The target is a haloacid dehalogenase superfamily protein from Nocardioides (subfamily IA, variant 3, with a DD or ED third motif).

Target sequence: MTATLAAVLWDMDGTLIDSEPIWIAQQFVLAEQHGATWSTEQGLALVGADMHDTARAMQAVGVDLDSVELVATLERAVIDSLRETVLWRPGARELLSALRQRGIPCAIATTSSHEMAELVASAAPDGAISVVVGSEDVTRTKPSPEPYLRAAELLGVRIEQCVAVEDSPNGLASAVASGAATVAVPNDAVLPEAGAFTTWPTLAGRTVADLAALLG

Starting nanobody, numbered sequentially along the chain: EVQLVESGGGVVQPGRSLRLSCAASGFIIIYNRMHWVRQAPGKGLEWIGNILSEEVIYYNPSLKSLVTISRDDSTNTLYLQMNSLRAEDTAIYYCARDLRPGQYTDDPKYFDSWGKGTLVTVSS

Folding the sequences together gives this model.
Amino acid sequence: MTATLAAVLWDMDGTLIDSEPIWIAQQFVLAEQHGATWSTEQGLALVGADMHDTARAMQAVGVDLDSVELVATLERAVIDSLRETVLWRPGARELLSALRQRGIPCAIATTSSHEMAELVASAAPDGAISVVVGSEDVTRTKPSPEPYLRAAELLGVRIEQCVAVEDSPNGLASAVASGAATVAVPNDAVLPEAGAFTTWPTLAGRTVADLAALLG
Amino acid sequence: EVQLVESGGGVVQPGRSLRLSCAASGFIIIYNRMHWVRQAPGKGLEWIGNILSEEVIYYNPSLKSLVTISRDDSTNTLYLQMNSLRAEDTAIYYCARDLRPGQYTDDPKYFDSWGKGTLVTVSS
Repeated sequence: MTATLAAVLWDMDGTLIDSEPIWIAQQFVLAEQHGATWSTEQGLALVGADMHDTARAMQAVGVDLDSVELVATLERAVIDSLRETVLWRPGARELLSALRQRGIPCAIATTSSHEMAELVASAAPDGAISVVVGSEDVTRTKPSPEPYLRAAELLGVRIEQCVAVEDSPNGLASAVASGAATVAVPNDAVLPEAGAFTTWPTLAGRTVADLAALLG
Repeated sequence: EVQLVESGGGVVQPGRSLRLSCAASGFIIIYNRMHWVRQAPGKGLEWIGNILSEEVIYYNPSLKSLVTISRDDSTNTLYLQMNSLRAEDTAIYYCARDLRPGQYTDDPKYFDSWGKGTLVTVSS
């Protein structure tokens, strides 16, 4: 018997949505509120940086908040921005809609908060994403396989019948370790040259049949 | 260049334990599915198990009570712990890499890279 695609398990940041433009836009807003000048170059230089580094860079241009308050303010602003607009990666919404039409459930497995994941799920094609697993929903985050195993468990499917989609080294390690068939969709991170995953340059033009083919 | 080097084999008495190592180079084991396979004298290849993470390990059901697979990600090394060894456990033990992106398999013909093996002899 041939394996049937039971679910698709999605990384969120950099995979479903292009979250860096949202972060950069909110850095501009925060800087302006403090009479500071910010640039696209400064925002892009912080891609992949932890929030401590972001806070220091913004303090250096004149944002008058301590690090804890600065991070909290920026995270809240990003969440509020997501309530208004979600920036989907090319092909993501089309593929979610196609999976929904075929009755194949989807979940988000993300290192971002549960609240952020729920907002993205609510903006997806209606009924396409039925489970979210955020940072609060697991004991170990990526590269542990727990987020993907938890997502499959909540969907009531076997992980071996799932495809996981990722854009980052830690996420790829997590997805491969879970036993899901794994697709890498590069974004900003440098990915390993080879591994137990398929690399697609983009989700644009990808089909449910392409995902199902990964299972055999 | 991809290399897998097994070590830790030798002669052991029945009932004893032995731990084999597989040093991997030229790739990072956490992005791959790593396997142990053995071949007894005059027999075909027998899949022992594979490890995807410390949390996700699959074993050949006939060997599950006898072996433990683990890895050390910081040294890029795979391990096979064997307990209560018997004469029938005498074999060449191999580690192997599985590059297939999706379907799990225990069929050694799909493994792309192999070590040279390490001989374990269980005898009095």

All structures and binding effects here were computed, and none was measured in an experiment.

Let's talk about S to Y at position 53, in the binder's CDR2 loop. It was predicted to hurt binding badly. The small serine had rested against the target's P145 and A177, whereas the tyrosine variant could not be placed reliably on the target. A large aromatic ring probably needed more room than these two helix residues allowed. The starting design remained the reference, the best design so far.

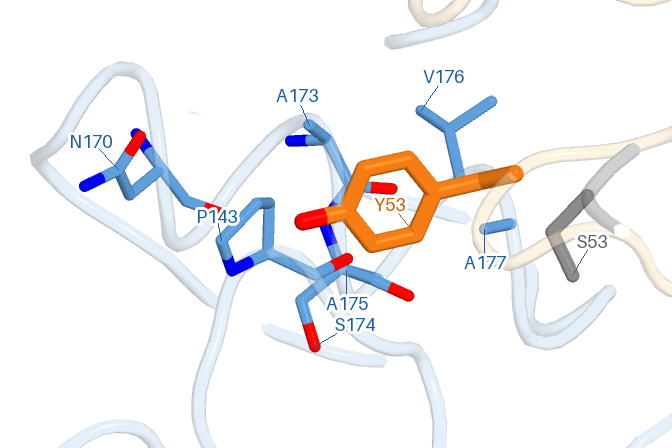
S to Y at position 53, overlaid on the reference pose, with the old side chain in gray, the new one in orange and target residues including A173, S174 and A177 in blue. In every panel, a dashed line is a polar contact in that particular model; the description keeps to bonds found in a majority of the models.

Replacing V with K at position 56, also in CDR2, disfavored modeled binding. Valine had only brushed the target's P145, L149, A177 and S178, and with lysine no dependable binding arrangement emerged. That patch is mostly nonpolar, so it may have offered a long, charged side chain little compensation for leaving water.

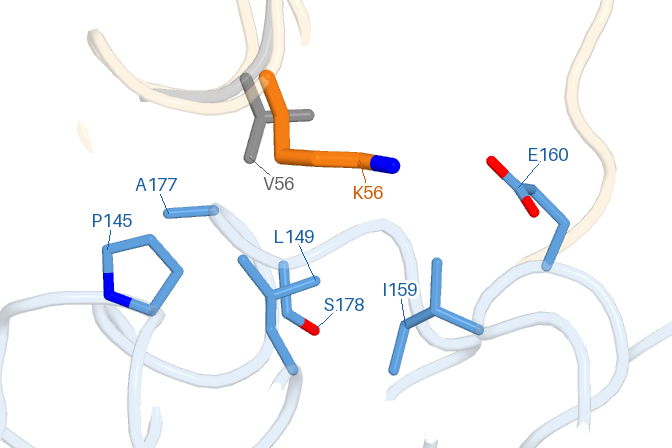
V to K at position 56, with target residues including P145, L149, A177 and S178.

According to the structural model, D to N at position 98 in CDR3 decreased binding. The aspartate had made just a glancing contact with the target's A196, yet swapping its charged group for a neutral amide left the binder's placement uncertain. So faint a contact does not explain the loss, although the charge may have helped organize the loop.

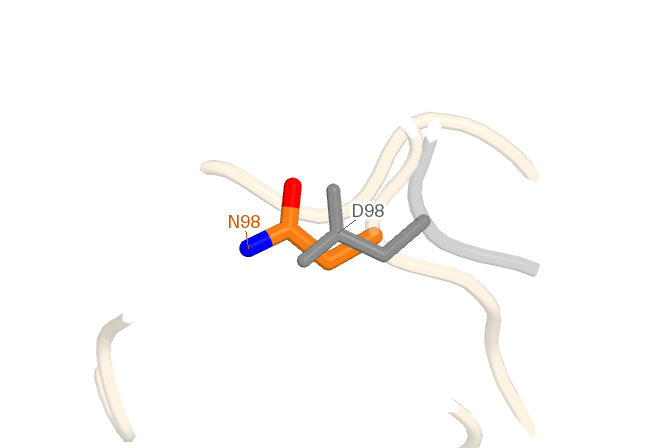
D to N at position 98, with no target residue near enough to be drawn.

The computed verdict on V to G at position 56 was sharply reduced binding. Glycine removed the side chain that had grazed the target's P145, L149, A177 and S178, and the variant had no clear docking position. With both lysine and glycine faring worse, a compact hydrophobic residue seemed to suit this spot, perhaps by covering the patch while steadying CDR2.

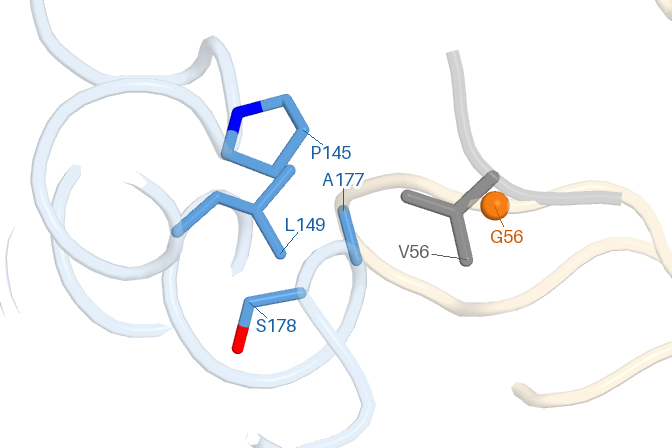
V to G at position 56, overlaid on the reference pose beside target residues P145, L149, A177 and S178.

Honestly, the variant with R to F at position 100 looked like a big step backward in the predictions. This CDR3 arginine had scarcely reached the target's A196, but with phenylalanine there was no trustworthy model of the complex. Direct contacts offered little explanation for why trading a flexible, charged side chain for an aromatic one cost so much.

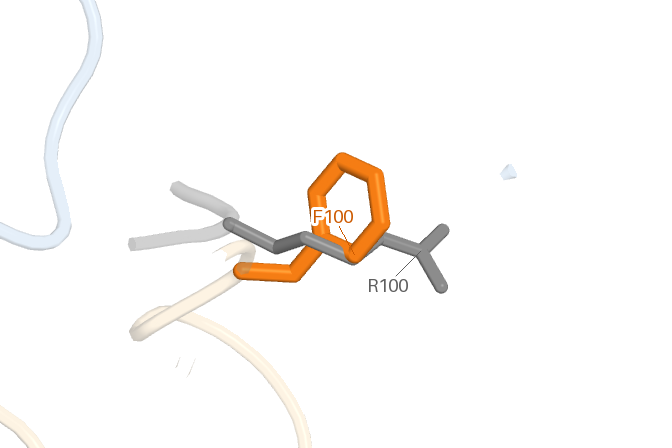
R to F at position 100, overlaid on the reference pose, with no target residue close enough to show.

For the variant with Y to W at position 31 in CDR1, predicted affinity fell relative to the reference. Tyrosine had nestled against the target's P169, L172, A173 and P192 and hydrogen bonded to the backbone of P169, while its own backbone paired with that of the target's A196. Tryptophan gave no convincing fit. Its larger double ring may have been the wrong shape for this nonpolar site.

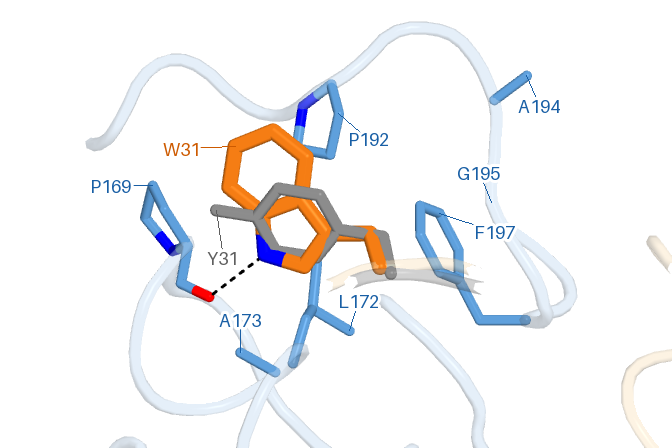
Y to W at position 31, with target residues including P169, L172, A173 and P192.

Next, consider G to L at position 102 in CDR3. It was expected to hurt binding severely. Glycine had lain just within reach of the target's A181 and L214, and the leucine variant's position on the target was unresolved. Those nonpolar neighbors might seem to invite a leucine, but glycine fits tight spaces and allows unusual backbone turns, and either property could have mattered here.

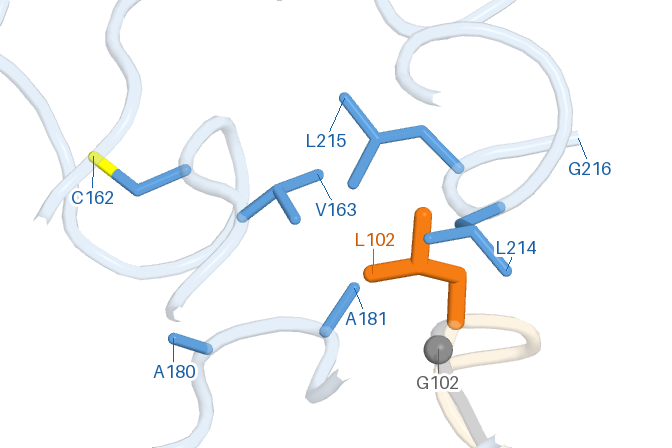
G to L at position 102, overlaid on the reference pose near target residues including A180, A181, L214 and L215.

Replacing L with S at position 99 in CDR3 favored predicted binding, and this variant became the reference. Leucine had pressed against the target's G195, while serine only skimmed G195, A196 and F197. Elsewhere, the binder's N32 gained contact with G195, its R33 lost contact with the target's A196, and its S53 lost contact with the target's A177. A smaller, polar residue may have let the binder settle more comfortably against this target loop, where glycine and alanine offer little side-chain surface for burying a leucine.

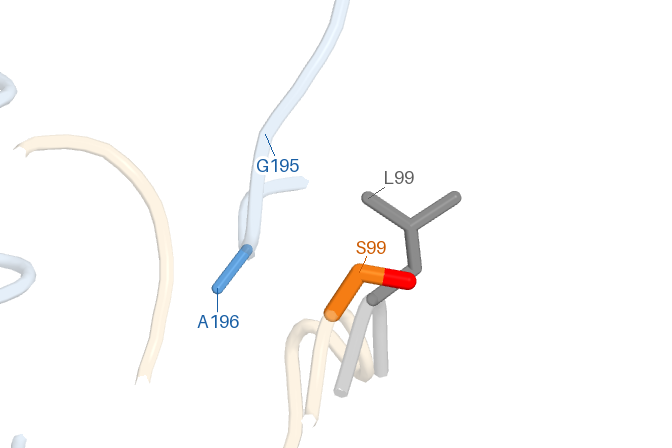
L to S at position 99, with target residues G195 and A196.

In the structural model, Y to I at position 31 greatly decreased binding compared with the new reference. Tyrosine had still supplied its hydrogen bonds and its packing against the target's P169, L172, A173 and P192, while isoleucine yielded no reliable complex. Hydrophobicity alone was apparently insufficient, perhaps because a short, branched side chain cannot cover the same surface as a flat ring.

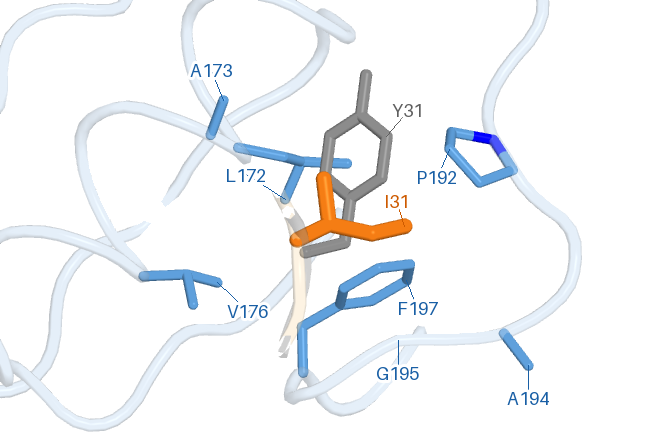
Y to I at position 31, with target residues including L172, A173, V176 and P192.

The verdict on Y to F at position 31 was reduced predicted binding. Phenylalanine kept the packing against the target's P169, L172, A173 and P192, along with the backbone bond to A196. Lacking a hydroxyl, it lost the hydrogen bond to P169, and the binder's N32 also came away from the target's G195. Taken together, the replacements here suggested that both the ring's shape and its polar tip were useful.

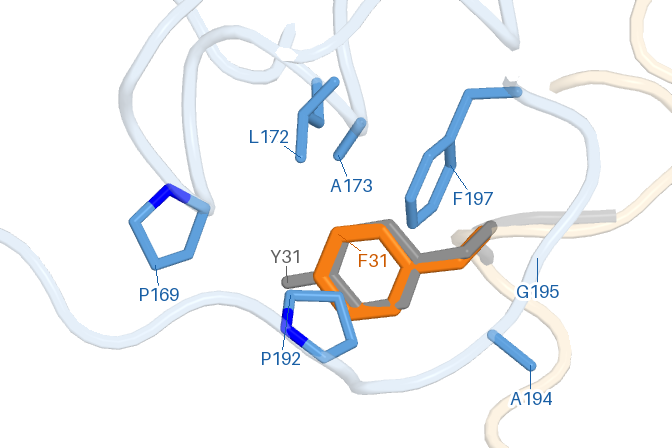
Y to F at position 31, with target residues including P169, L172, P192 and G195.

Frankly, the variant with E to L at position 55 in CDR2 looked like a major setback for modeled binding. Glutamate had formed a salt bridge with the target's R140, hydrogen bonded to S144 and leaned against R140 and P145. Leucine can make neither polar interaction, and the variant found no well-defined pose. Any relief from removing a negative charge near the target's E146 was apparently outweighed.

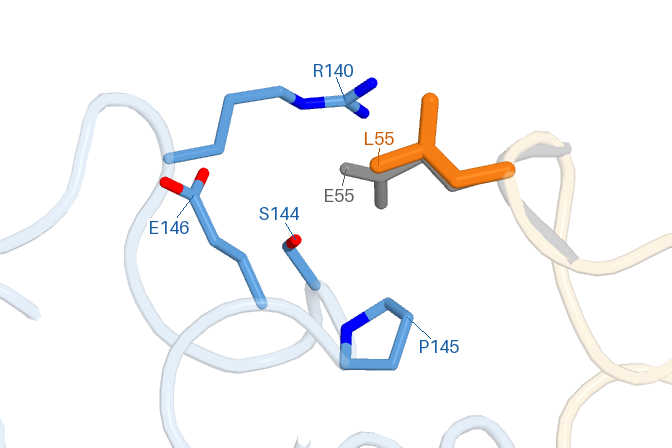
E to L at position 55, overlaid on the reference pose with target residues R140, S144, P145 and E146.

With I to F at position 30 in CDR1, computed affinity fell steeply. In the reference, isoleucine made only light contact with the target's A173 and V176, and phenylalanine left the binding mode in doubt. The ring may have crowded the target helix or disturbed the binder's own loop, but the contacts did not settle the cause.

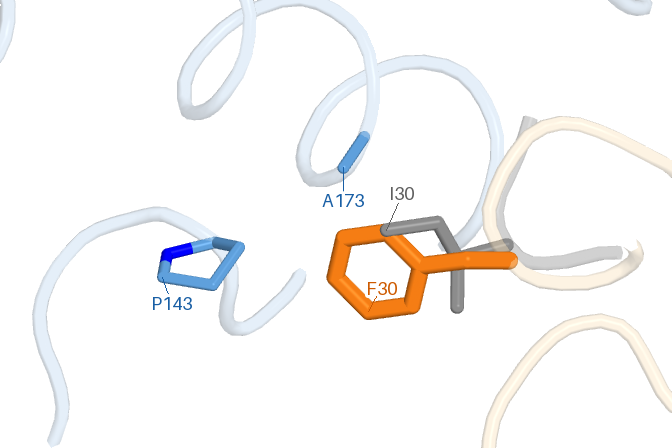
I to F at position 30, with target residues P143 and A173.

Let's turn to R to S at position 100. It was predicted to weaken binding greatly. Arginine again had only marginal contact with the target's A196, and the serine variant could not be positioned with any certainty. Since an aromatic residue and a small polar one both fared poorly, arginine's length or charge may have supported the shape of CDR3.

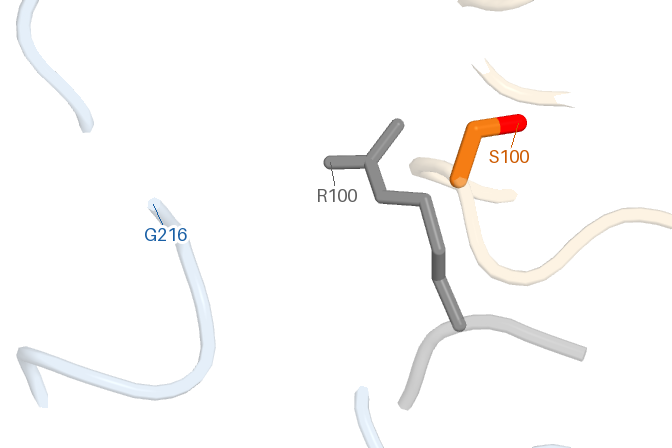
R to S at position 100, overlaid on the reference pose with target residue G216.

Replacing Y with H at position 58 in CDR2 favored binding in the model, so H58 joined S99 in the reference. The tyrosine had hydrogen bonded to the target's E160 in the starting design but by now hardly touched it. Histidine made no consistent target contact, while the binder's Q103 gained a hydrogen bond to the backbone of E160. The benefit was probably indirect, with the smaller ring perhaps letting CDR3 approach that target loop.

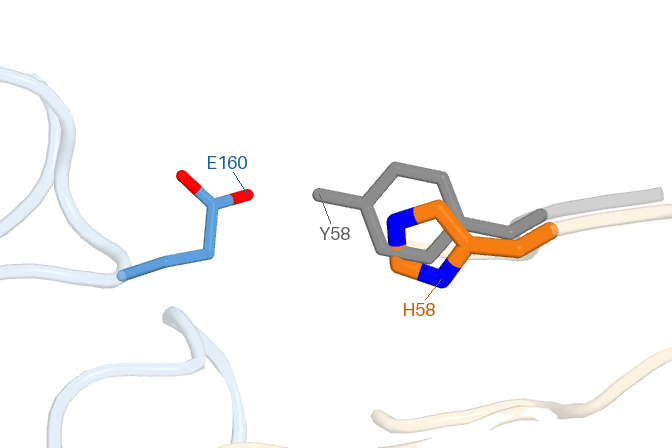
Y to H at position 58, with target residue E160.

According to the model, Q to P at position 103 in CDR3 increased binding, and this replacement was carried forward too. Glutamine had touched the target's E160 and bonded to its backbone. Proline gave up that bond but fitted against E160, A181 and L215. The binder's R33 also gained a hydrogen bond to the backbone of the target's V176 and packing against V176 and G179. Proline's rigid, nonpolar ring may have held the loop in a better-fitting shape. Meanwhile, the binder's Y31 lost its bond to the target's P169, so that bond appeared dispensable in this setting.

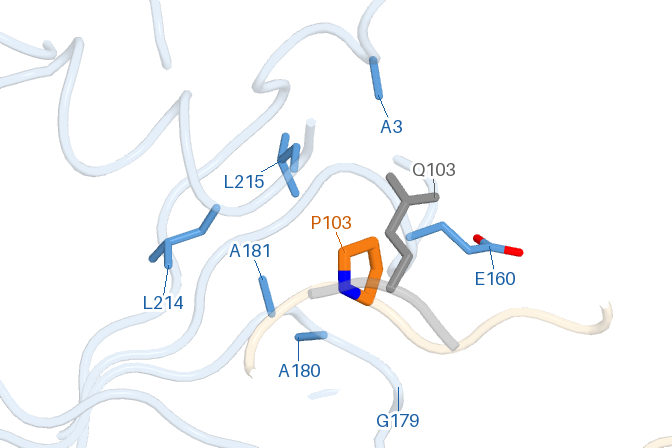
Q to P at position 103, with target residues including E160, G179, A181 and L215.

The predicted verdict on P to T at position 101 in CDR3 was reduced binding. Threonine preserved proline's backbone hydrogen bond with the target's T182 and its packing against F197 and T198, but lost the contact with L214. That missing hydrophobic contact, possibly together with a looser backbone, could account for the decline.

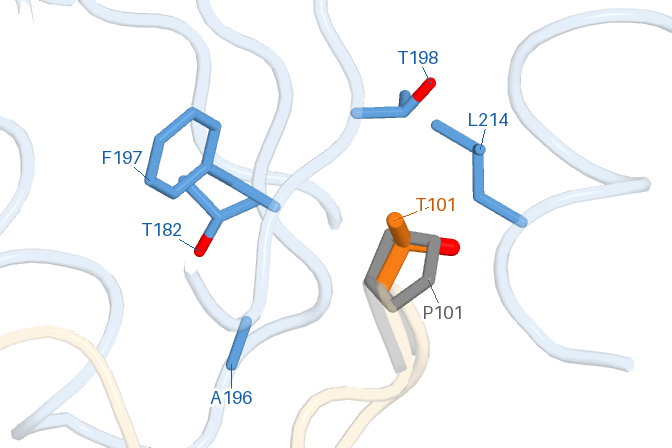
P to T at position 101, with target residues including T182, F197, T198 and L214.

The best design overall combined L to S at position 99, Y to H at position 58 and Q to P at position 103. It was predicted to bind far better than the start, and its interface was modeled with confidence.

Final sequence: EVQLVESGGGVVQPGRSLRLSCAASGFIIIYNRMHWVRQAPGKGLEWIGNILSEEVIHYNPSLKSLVTISRDDSTNTLYLQMNSLRAEDTAIYYCARDSRPGPYTDDPKYFDSWGKGTLVTVSS

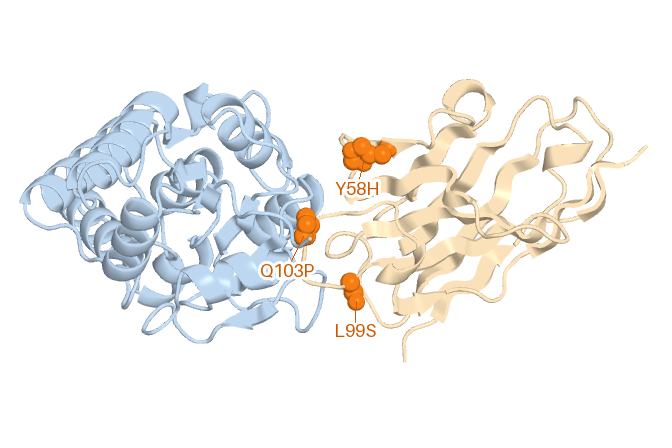
The whole final complex, with the target in pale blue, the binder in pale orange and the side chains that differ from the start as orange spheres.

Against this target, the predictions favored close nonpolar packing supported by hydrogen bonds, many of them to the target's backbone. In CDR1, that meant tyrosine at position 31 against the target's P169, L172, A173 and P192, and arginine at 33 reaching the backbone of V176 and A180. In CDR2, it meant glutamate at 55 for the target's R140 and S144, with the binder's hydrophobic L52 and V56 against the target's A177 and P145, respectively. In CDR3, proline at 101 met the target's T182, F197, T198 and L214, and proline at 103 met E160, A181 and L215. The binder's Y104 added hydrogen bonds to the target's E160 and G179, though it was never varied, and neither were binder positions 33 and 52.

At the margins of the interface, the predictions preferred the smaller serine at binder position 99 and histidine at 58. They disfavored added bulk at 30, 53 and 102, lysine or glycine at 56, leucine at 55, threonine at 101 and every alternative tried at 31. They also favored keeping the binder's D98 and R100, a reminder that a residue with little target contact is not necessarily free to change.